Target, adenine phosphoribosyltransferase from Micrococcales: MATNATNNQLDLPHFPEPSDALRRAESLILEIPDYPVEGILFRDITPLLADGPALRATIDALIAPFAGTYDYIAGLEARGFLLASAASYASGKGLVPIRKAGKLPRPAAAVGYELEYGVAEVDVHADMPRGSRVLVVDDVLATGGTLAAAHTLLRKLDYEIAGTAILFEIEGLGGRDTVNDPRLHTVFHS

Starting design, a 63-residue minibinder: MDKFFEELIKMFDEQGISGDDRVMLKQVYEVAKGQGKSDEEIEEIYEELEDNIPYAYLSVLKR

Folding the sequences together gives this model.
Amino acid sequence: MATNATNNQLDLPHFPEPSDALRRAESLILEIPDYPVEGILFRDITPLLADGPALRATIDALIAPFAGTYDYIAGLEARGFLLASAASYASGKGLVPIRKAGKLPRPAAAVGYELEYGVAEVDVHADMPRGSRVLVVDDVLATGGTLAAAHTLLRKLDYEIAGTAILFEIEGLGGRDTVNDPRLHTVFHS
Amino acid sequence: MDKFFEELIKMFDEQGISGDDRVMLKQVYEVAKGQGKSDEEIEEIYEELEDNIPYAYLSVLKR
């Protein structure tokens, strides 16, 4: 049995090895060491985004564990919108944006969360029927604060969290513990 | 609280950076400060990042 980049604790069967297509997609992420300064690794995903087959393989991998479990996809502002939009199209489910508080003209609710260097809020329009099952999508999981706030906001509005699908997990920053939900899927790891 | 860092990251407001993006940007800031870079040098680094970050993520390089 091969270990893959995703956790199989999402109440789903063990995942098979990543496909060759997904491995190829991962290989398109450019790693630029010592940029913008010595000691920083810059990972550029634009070559993956620009490759249609790689993008499709990546989006398929992002949403596959949750097939049949959700009614809507919620994407987090702003870079999560790219992935969430593609996932919405691929799944045929509607897209609901989760934005920084104060940007939506008619927010149903707002939830504050602590940033490492401040406090911010997220909000969403309550356009989904109550009890809707929502797949939360974002590009990066580091500390998990924004995702935890998004979960709190959606539950406050009587939505169900079907799961959380993340493109890239930065391990070692406590993000999984902060999100604290076994239905958390990450496609790539560092 | 570092007021200079909070002012710097306002340049990413249009992009709508998340709390996790802020953590990654703070790591860049702290590495640059530890190298003795001036506020002006750090601002230039962030201006370059603004042009490149929309589809990228950052981490501390482990050697």
């Amino acid at each position: 049995m091969a270990t893959n980049a995703t956790n199989n604790q999402l109440d789903l069967p063990h995942f098979p090895e990543p496909s060759d297509a997904l491995r190829r997609a991962e290989s398109l992420i450019l790693e630029i060491p010592d940029y913008p300064v010595e000691g920083i690794l810059f990972r550029d995903i634009t070559p993956l985004l620009a490759d249609g087959p790689a993008l499709r393989a990546t989006i398929d991998a992002l949403i596959a564990p949750f097939a049949g479990t959700y009614d809507y996809i919620a994407g987090l502002e702003a870079r999560g919108f790219l992935l969430a939009s593609a996932a919405s199209y691929a799944s045929g489910k509607g897209l609901v944006p989760i934005r920084k508080a104060g940007k939506l003209p008619r927010p149903a609710a707002a939830v504050g969360y602590e940033l490492e260097y401040g406090v911010a809020e997220v909000d969403v329009h309550a356009d989904m029927p109550r009890g809707s099952r929502v797949l939360v999508v974002d590009d990066v999981l580091a500390t998990g604060g924004t995702l935890a706030a998004a979960h709190t906001l959606l539950r406050k509005l009587d939505y169900e969290i079907a799961g959380t699908a993340i493109l890239f997990e930065i391990e070692g920053l406590g993000g999984r513990d902060t999100v604290n939900d076994p239905r958390l899927h990450t496609v790539f790891h560092s | 609280m570092d007021k200079f860092f909070e002012e710097l990251i306002k340049m990413f407001d249009e992009q709508g950076i998340s709390g996790d993006d802020r953590v990654m940007l703070k790591q860049v800031y702290e590495v640059a400060k530890g190298q003795g870079k001036s506020d002006e040098e750090i601002e230039e680094i962030y201006e370059e990042l603004e042009d490149n970050i929309p589809y990228a993520y950052l981490s501390v390089l482990k050697r």

The site comprised the target's loop and strand from Pro33 to Asp44, the helical residues Ile45, Thr46 and Arg79, and a second loop region from Asp139 to Thr146. The binder faced it with three helices and a strand. All structures and outcomes were predicted by computation at the interface, and none was measured. Each mutant was made from the best binder so far, called the working design. Residues are the binder's unless identified as the target's.

Tryptophan in place of Tyr55, with glutamate in place of Tyr57, was a predicted loser for binding and was dropped. Loop residue 55 traded target Leu49 for Leu82. On the strand, Glu57 formed a salt bridge with target Arg79, but lost packing against target Ile45 and Phe168 and lay near target Asp139. Lost packing and charge repulsion may have outweighed the bridge.

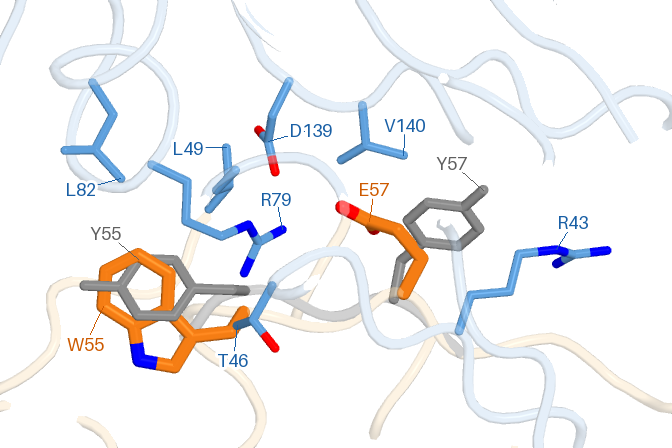
Tryptophan in place of Tyr55 and glutamate in place of Tyr57 (old side chains gray, new orange), with target Arg79, Leu82 and Asp139 (blue). Each close-up shows one of several predicted models, with close polar atoms joined by dashes; some don't hold up in repeat predictions, and the text doesn't count them.

Once aspartate stood in place of Gly19 and phenylalanine in place of Ile53, predicted binding became tighter, and both were kept. Asp19, in the second helix, only grazed target Thr146, to which glycine had hydrogen-bonded. Phe53, in the third, exchanged a backbone bond to target Arg79 for packing against target Tyr35 and Phe42. This aromatic contact may have helped, though neither mutation was tested alone.

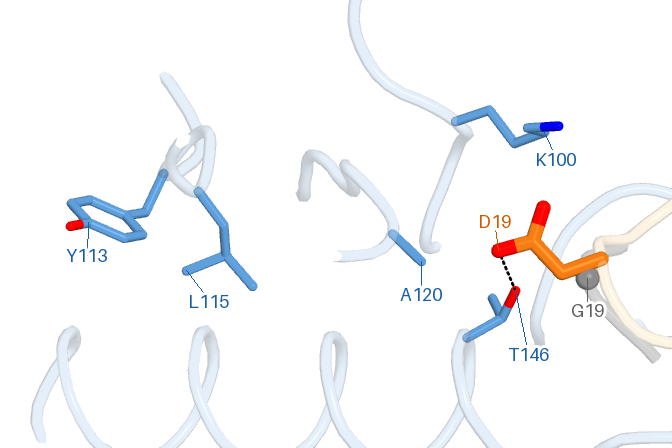
Aspartate in place of Gly19, with target Leu115 and Thr146.

The change to tryptophan in place of Lys37 was neutral for predicted binding and was not adopted. Either side chain at this loop position rested against target Val37, so the larger ring found no new partner.

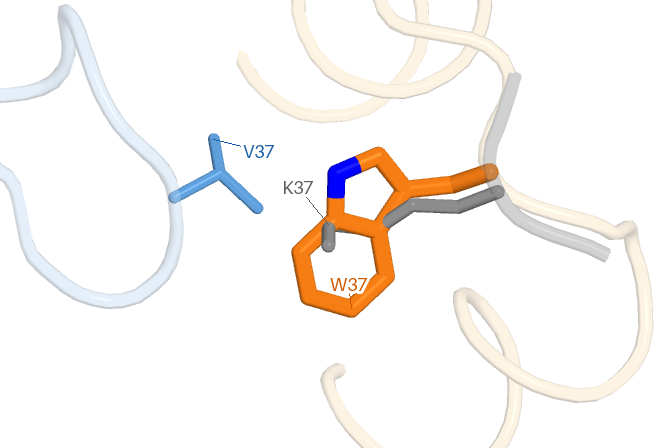
Tryptophan in place of Lys37, with target Val37.

With phenylalanine in place of Val28 and alanine in place of Ser59, modelled binding weakened sharply, and the mutant was discarded. Phe28, in the second helix, reached target Pro36 as well as Ile40. Strand residue 59 lost its hydrogen bond to target Arg43 and its backbone pairing with target Leu41, suggesting that the strand had loosened.

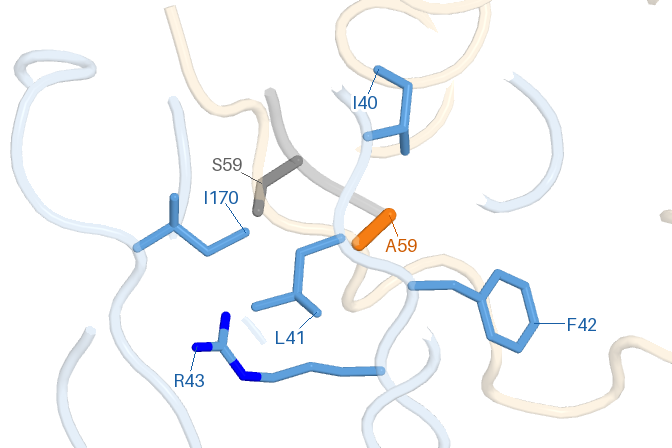
Alanine in place of Ser59, with target Leu41 and Arg43.

Leucine in place of Asp20, with serine in place of Leu49, was a heavy loser for predicted binding and was rejected. Asp20, in the second helix, had hydrogen-bonded to the backbone of target Ala142, Thr143 and Gly144, which a leucine side chain cannot do. Leu49, in the third, had offered a nonpolar surface to target Pro36. The mutant could not be placed reliably on the target, leaving its contacts unknown.

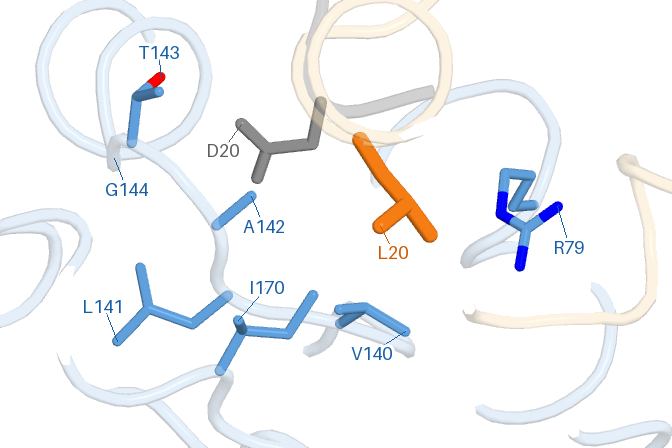
Leucine in place of Asp20, with target Ala142, Thr143 and Gly144.

Once proline was introduced in place of Asn52 and isoleucine in place of Leu58, computed binding tightened, giving a new working design. Pro52, late in the third helix, lay against target Phe42, whereas asparagine had lacked a stable partner. Strand residue 58 kept target Phe42 but lost Ile40, while Met24, Val28 and Leu49 gained contacts. Broader nonpolar packing was a plausible cause.

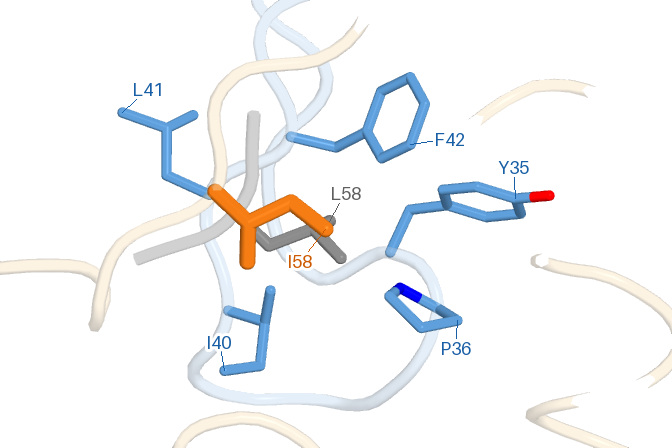
Isoleucine in place of Leu58, with target Ile40 and Phe42.

The change to serine in place of both Asp20 and Ala56 badly hurt predicted binding and was discarded. Ser20 touched target Val140 but made none of aspartate's hydrogen bonds, although Asp19 picked up two similar ones. Strand residue 56 left target Phe42 and Arg79 for Asp44. Serine was probably a poor substitute for a carboxylate at one position, a methyl group at the other, or both.

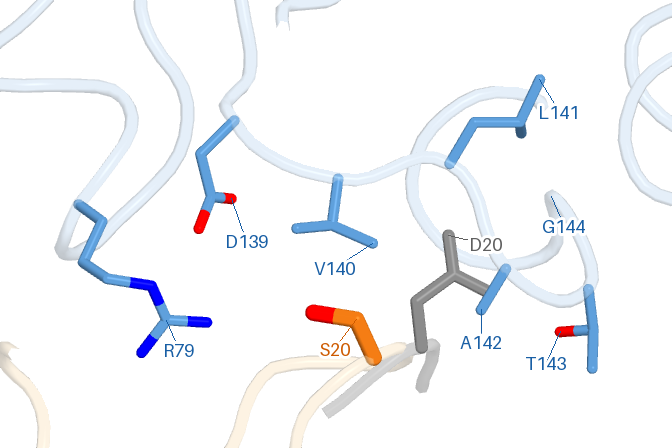
Serine in place of Asp20, with target Val140 and Ala142 to Gly144.

With phenylalanine in place of Tyr55, expected binding held steady, and tyrosine stayed. The backbone bond to target Ile45 and packing against target Thr46 persisted, and the ring also met target Leu49 and Leu82. The hydroxyl appeared dispensable.

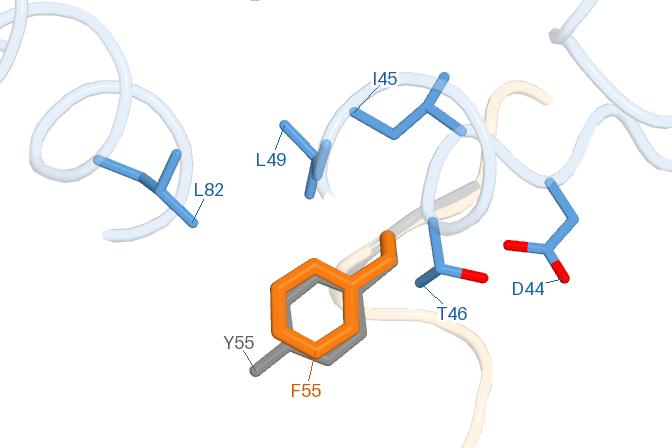
Phenylalanine in place of Tyr55, with target Thr46, Leu49 and Leu82.

Leucine in place of Val31, with threonine in place of the binder's Ile45, rated as neutral for predicted binding, and neither was kept. Both helical positions lost target Val37, but Leu31 still met target Ile40 and Thr45 still met target Pro36. New packing by Val28 and Ile58 may have compensated.

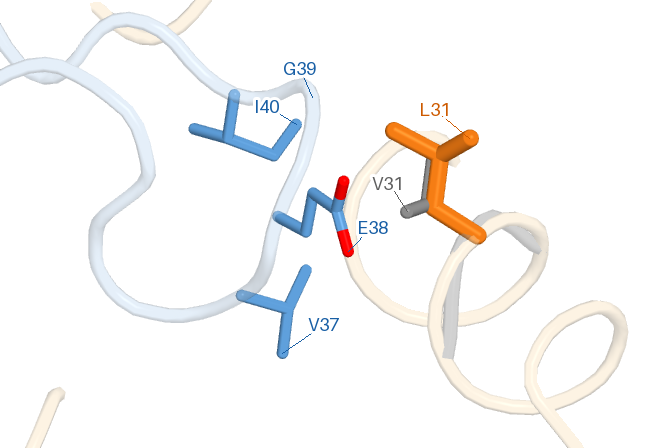
Leucine in place of Val31, with target Val37, Gly39 and Ile40.

Once glutamate stood in place of Ala56, modelled binding became far weaker, so alanine remained. Alanine had nestled against target Phe42, with its backbone bonded to target Arg79. Glutamate instead took over Tyr55's contacts with target Ile45 and Thr46, suggesting that a long, charged side chain did not fit and displaced the start of the strand.

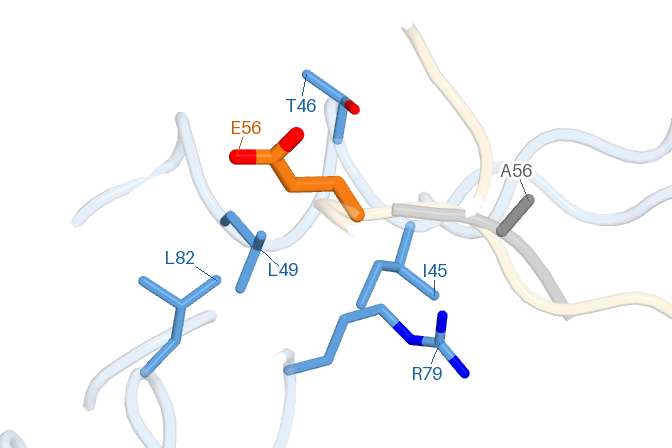
Glutamate in place of Ala56, with target Ile45, Thr46 and Arg79, the old binder overlaid on the new pose.

The change to threonine in place of Asp19 and asparagine in place of Arg63 was neutral for computed binding and was not retained. Thr19 added hydrogen bonds to target Gly145 and Thr146, while the terminal residue lost its salt bridge to target Asp34. The effects may have cancelled, or both been small.

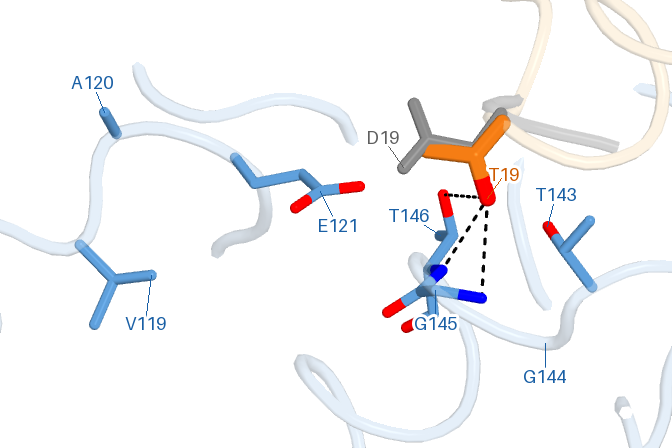
Threonine in place of Asp19, with target Gly145 and Thr146.

With aspartate in place of Phe53 and asparagine in place of Leu61, predicted binding fell steeply, and both were dropped. No dependable model of the complex emerged. Phe53 had by then bonded to target Arg79 through its backbone, and Leu61, just beyond the strand, had covered target Pro33, Gly39, Ile40 and Leu41. A polar amide probably suited that nonpolar patch poorly.

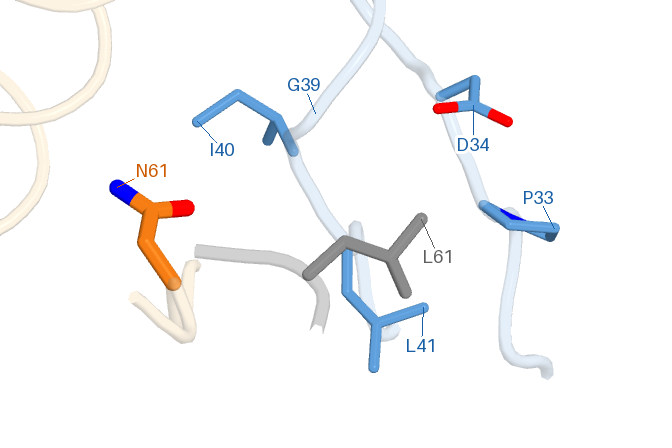
Asparagine in place of Leu61, overlaid on the earlier pose, with target Pro33, Ile40 and Leu41.

Isoleucine in place of Tyr57 was a predicted winner for binding and entered the working design. It preserved the backbone pairing with target Arg43 and packing against target Ile45, Val140 and Phe168, while exchanging contacts with target Asp139 and Leu167 for Arg43 and Ile170. A compact hydrocarbon seemed to fit this largely nonpolar pocket better than tyrosine, consistent with the earlier glutamate result.

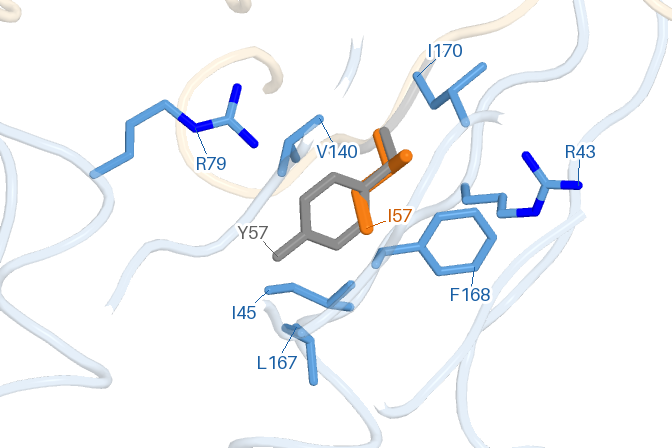
Isoleucine in place of Tyr57, with target Ile45, Val140, Phe168 and Ile170.

Once lysine was put in place of Asp20 and tyrosine in place of Val60, expected binding became much weaker, and the mutant was rejected. Its position on the target was uncertain. Val60, on the strand, had only brushed target Gly39 to Leu41. Reversing the charge that engaged target Ala142 to Gly144 was the likelier cause, though it was not isolated.

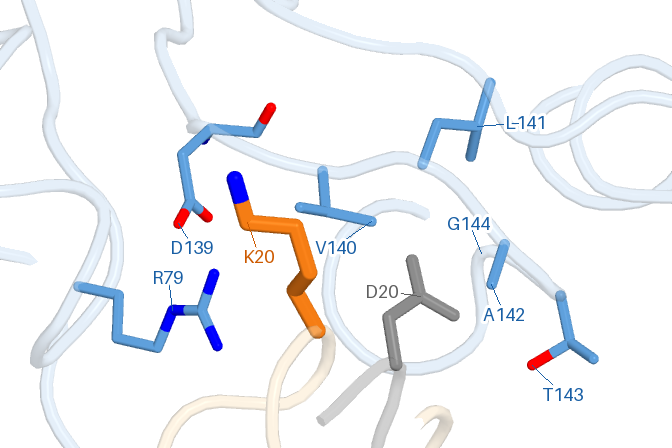
Lysine in place of Asp20, overlaid on the earlier pose, with target Ala142 to Gly144.

The change to tryptophan in place of Met24 and serine in place of Leu61 greatly hurt predicted binding and was discarded. Residue 24, in the second helix, left target Val140 and Ile170 for Pro36, Ile40, Leu41 and Phe42. Ser61 kept neither leucine's packing nor its backbone bond to target Gly39. Either the added bulk or the lost nonpolar anchor could have been responsible.

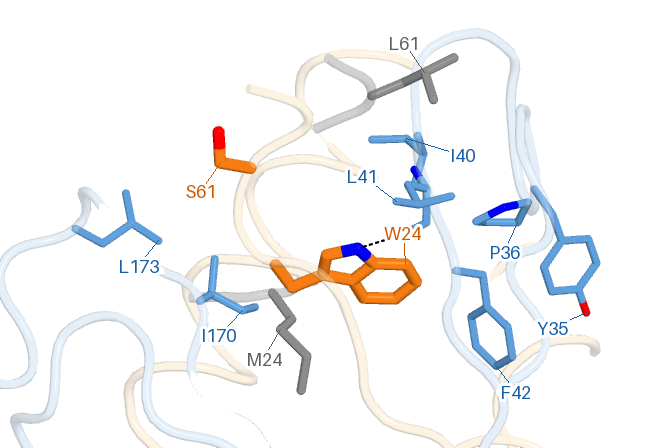
Tryptophan in place of Met24 and serine in place of Leu61, with target Pro36, Ile40, Leu41 and Phe42.

The best design carried Asp19, Pro52, Phe53, Ile57 and Ile58. It had a confidently modelled interface and was predicted to bind far better than the start.

Final design: MDKFFEELIKMFDEQGISDDDRVMLKQVYEVAKGQGKSDEEIEEIYEELEDPFPYAIISVLKR

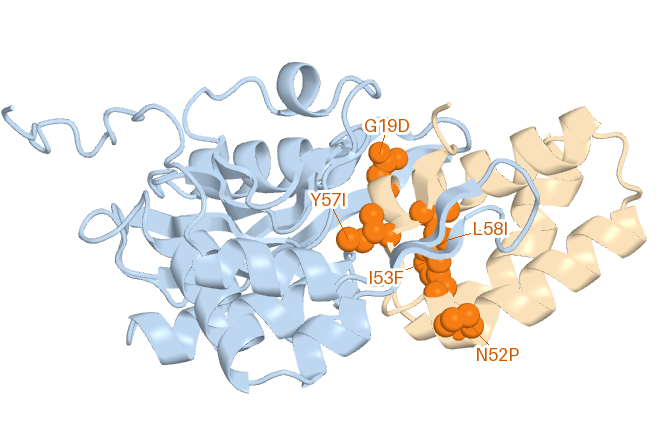
The final complex, with the target pale blue, the binder pale orange and the mutated side chains as orange spheres.

Overall, the predictions favored a binder whose backbone at positions 55, 57, 59 and 61 paired with target Ile45, Arg43, Leu41 and Gly39. Along this stretch they favored tyrosine or phenylalanine at 55, a small alanine at 56, a branched hydrocarbon at 57, a hydrogen-bonding serine at 59 and leucine at 61. They also favored aspartate at 20 against target Ala142 to Gly144, and nonpolar residues at 24, 28, 49, 52 and 58 around target Pro36, Ile40, Phe42 and Val140. Positions 19, 31, 37, 45 and 63 appeared more tolerant. The changes to avoid were replacing Asp20, placing glutamate at 56 or 57, making 49, 53 or 61 polar, and adding large rings at 24 or 28. Only positions 37, 55, 56 and 57 were mutated alone, so the other preferences remained inferences from paired mutations.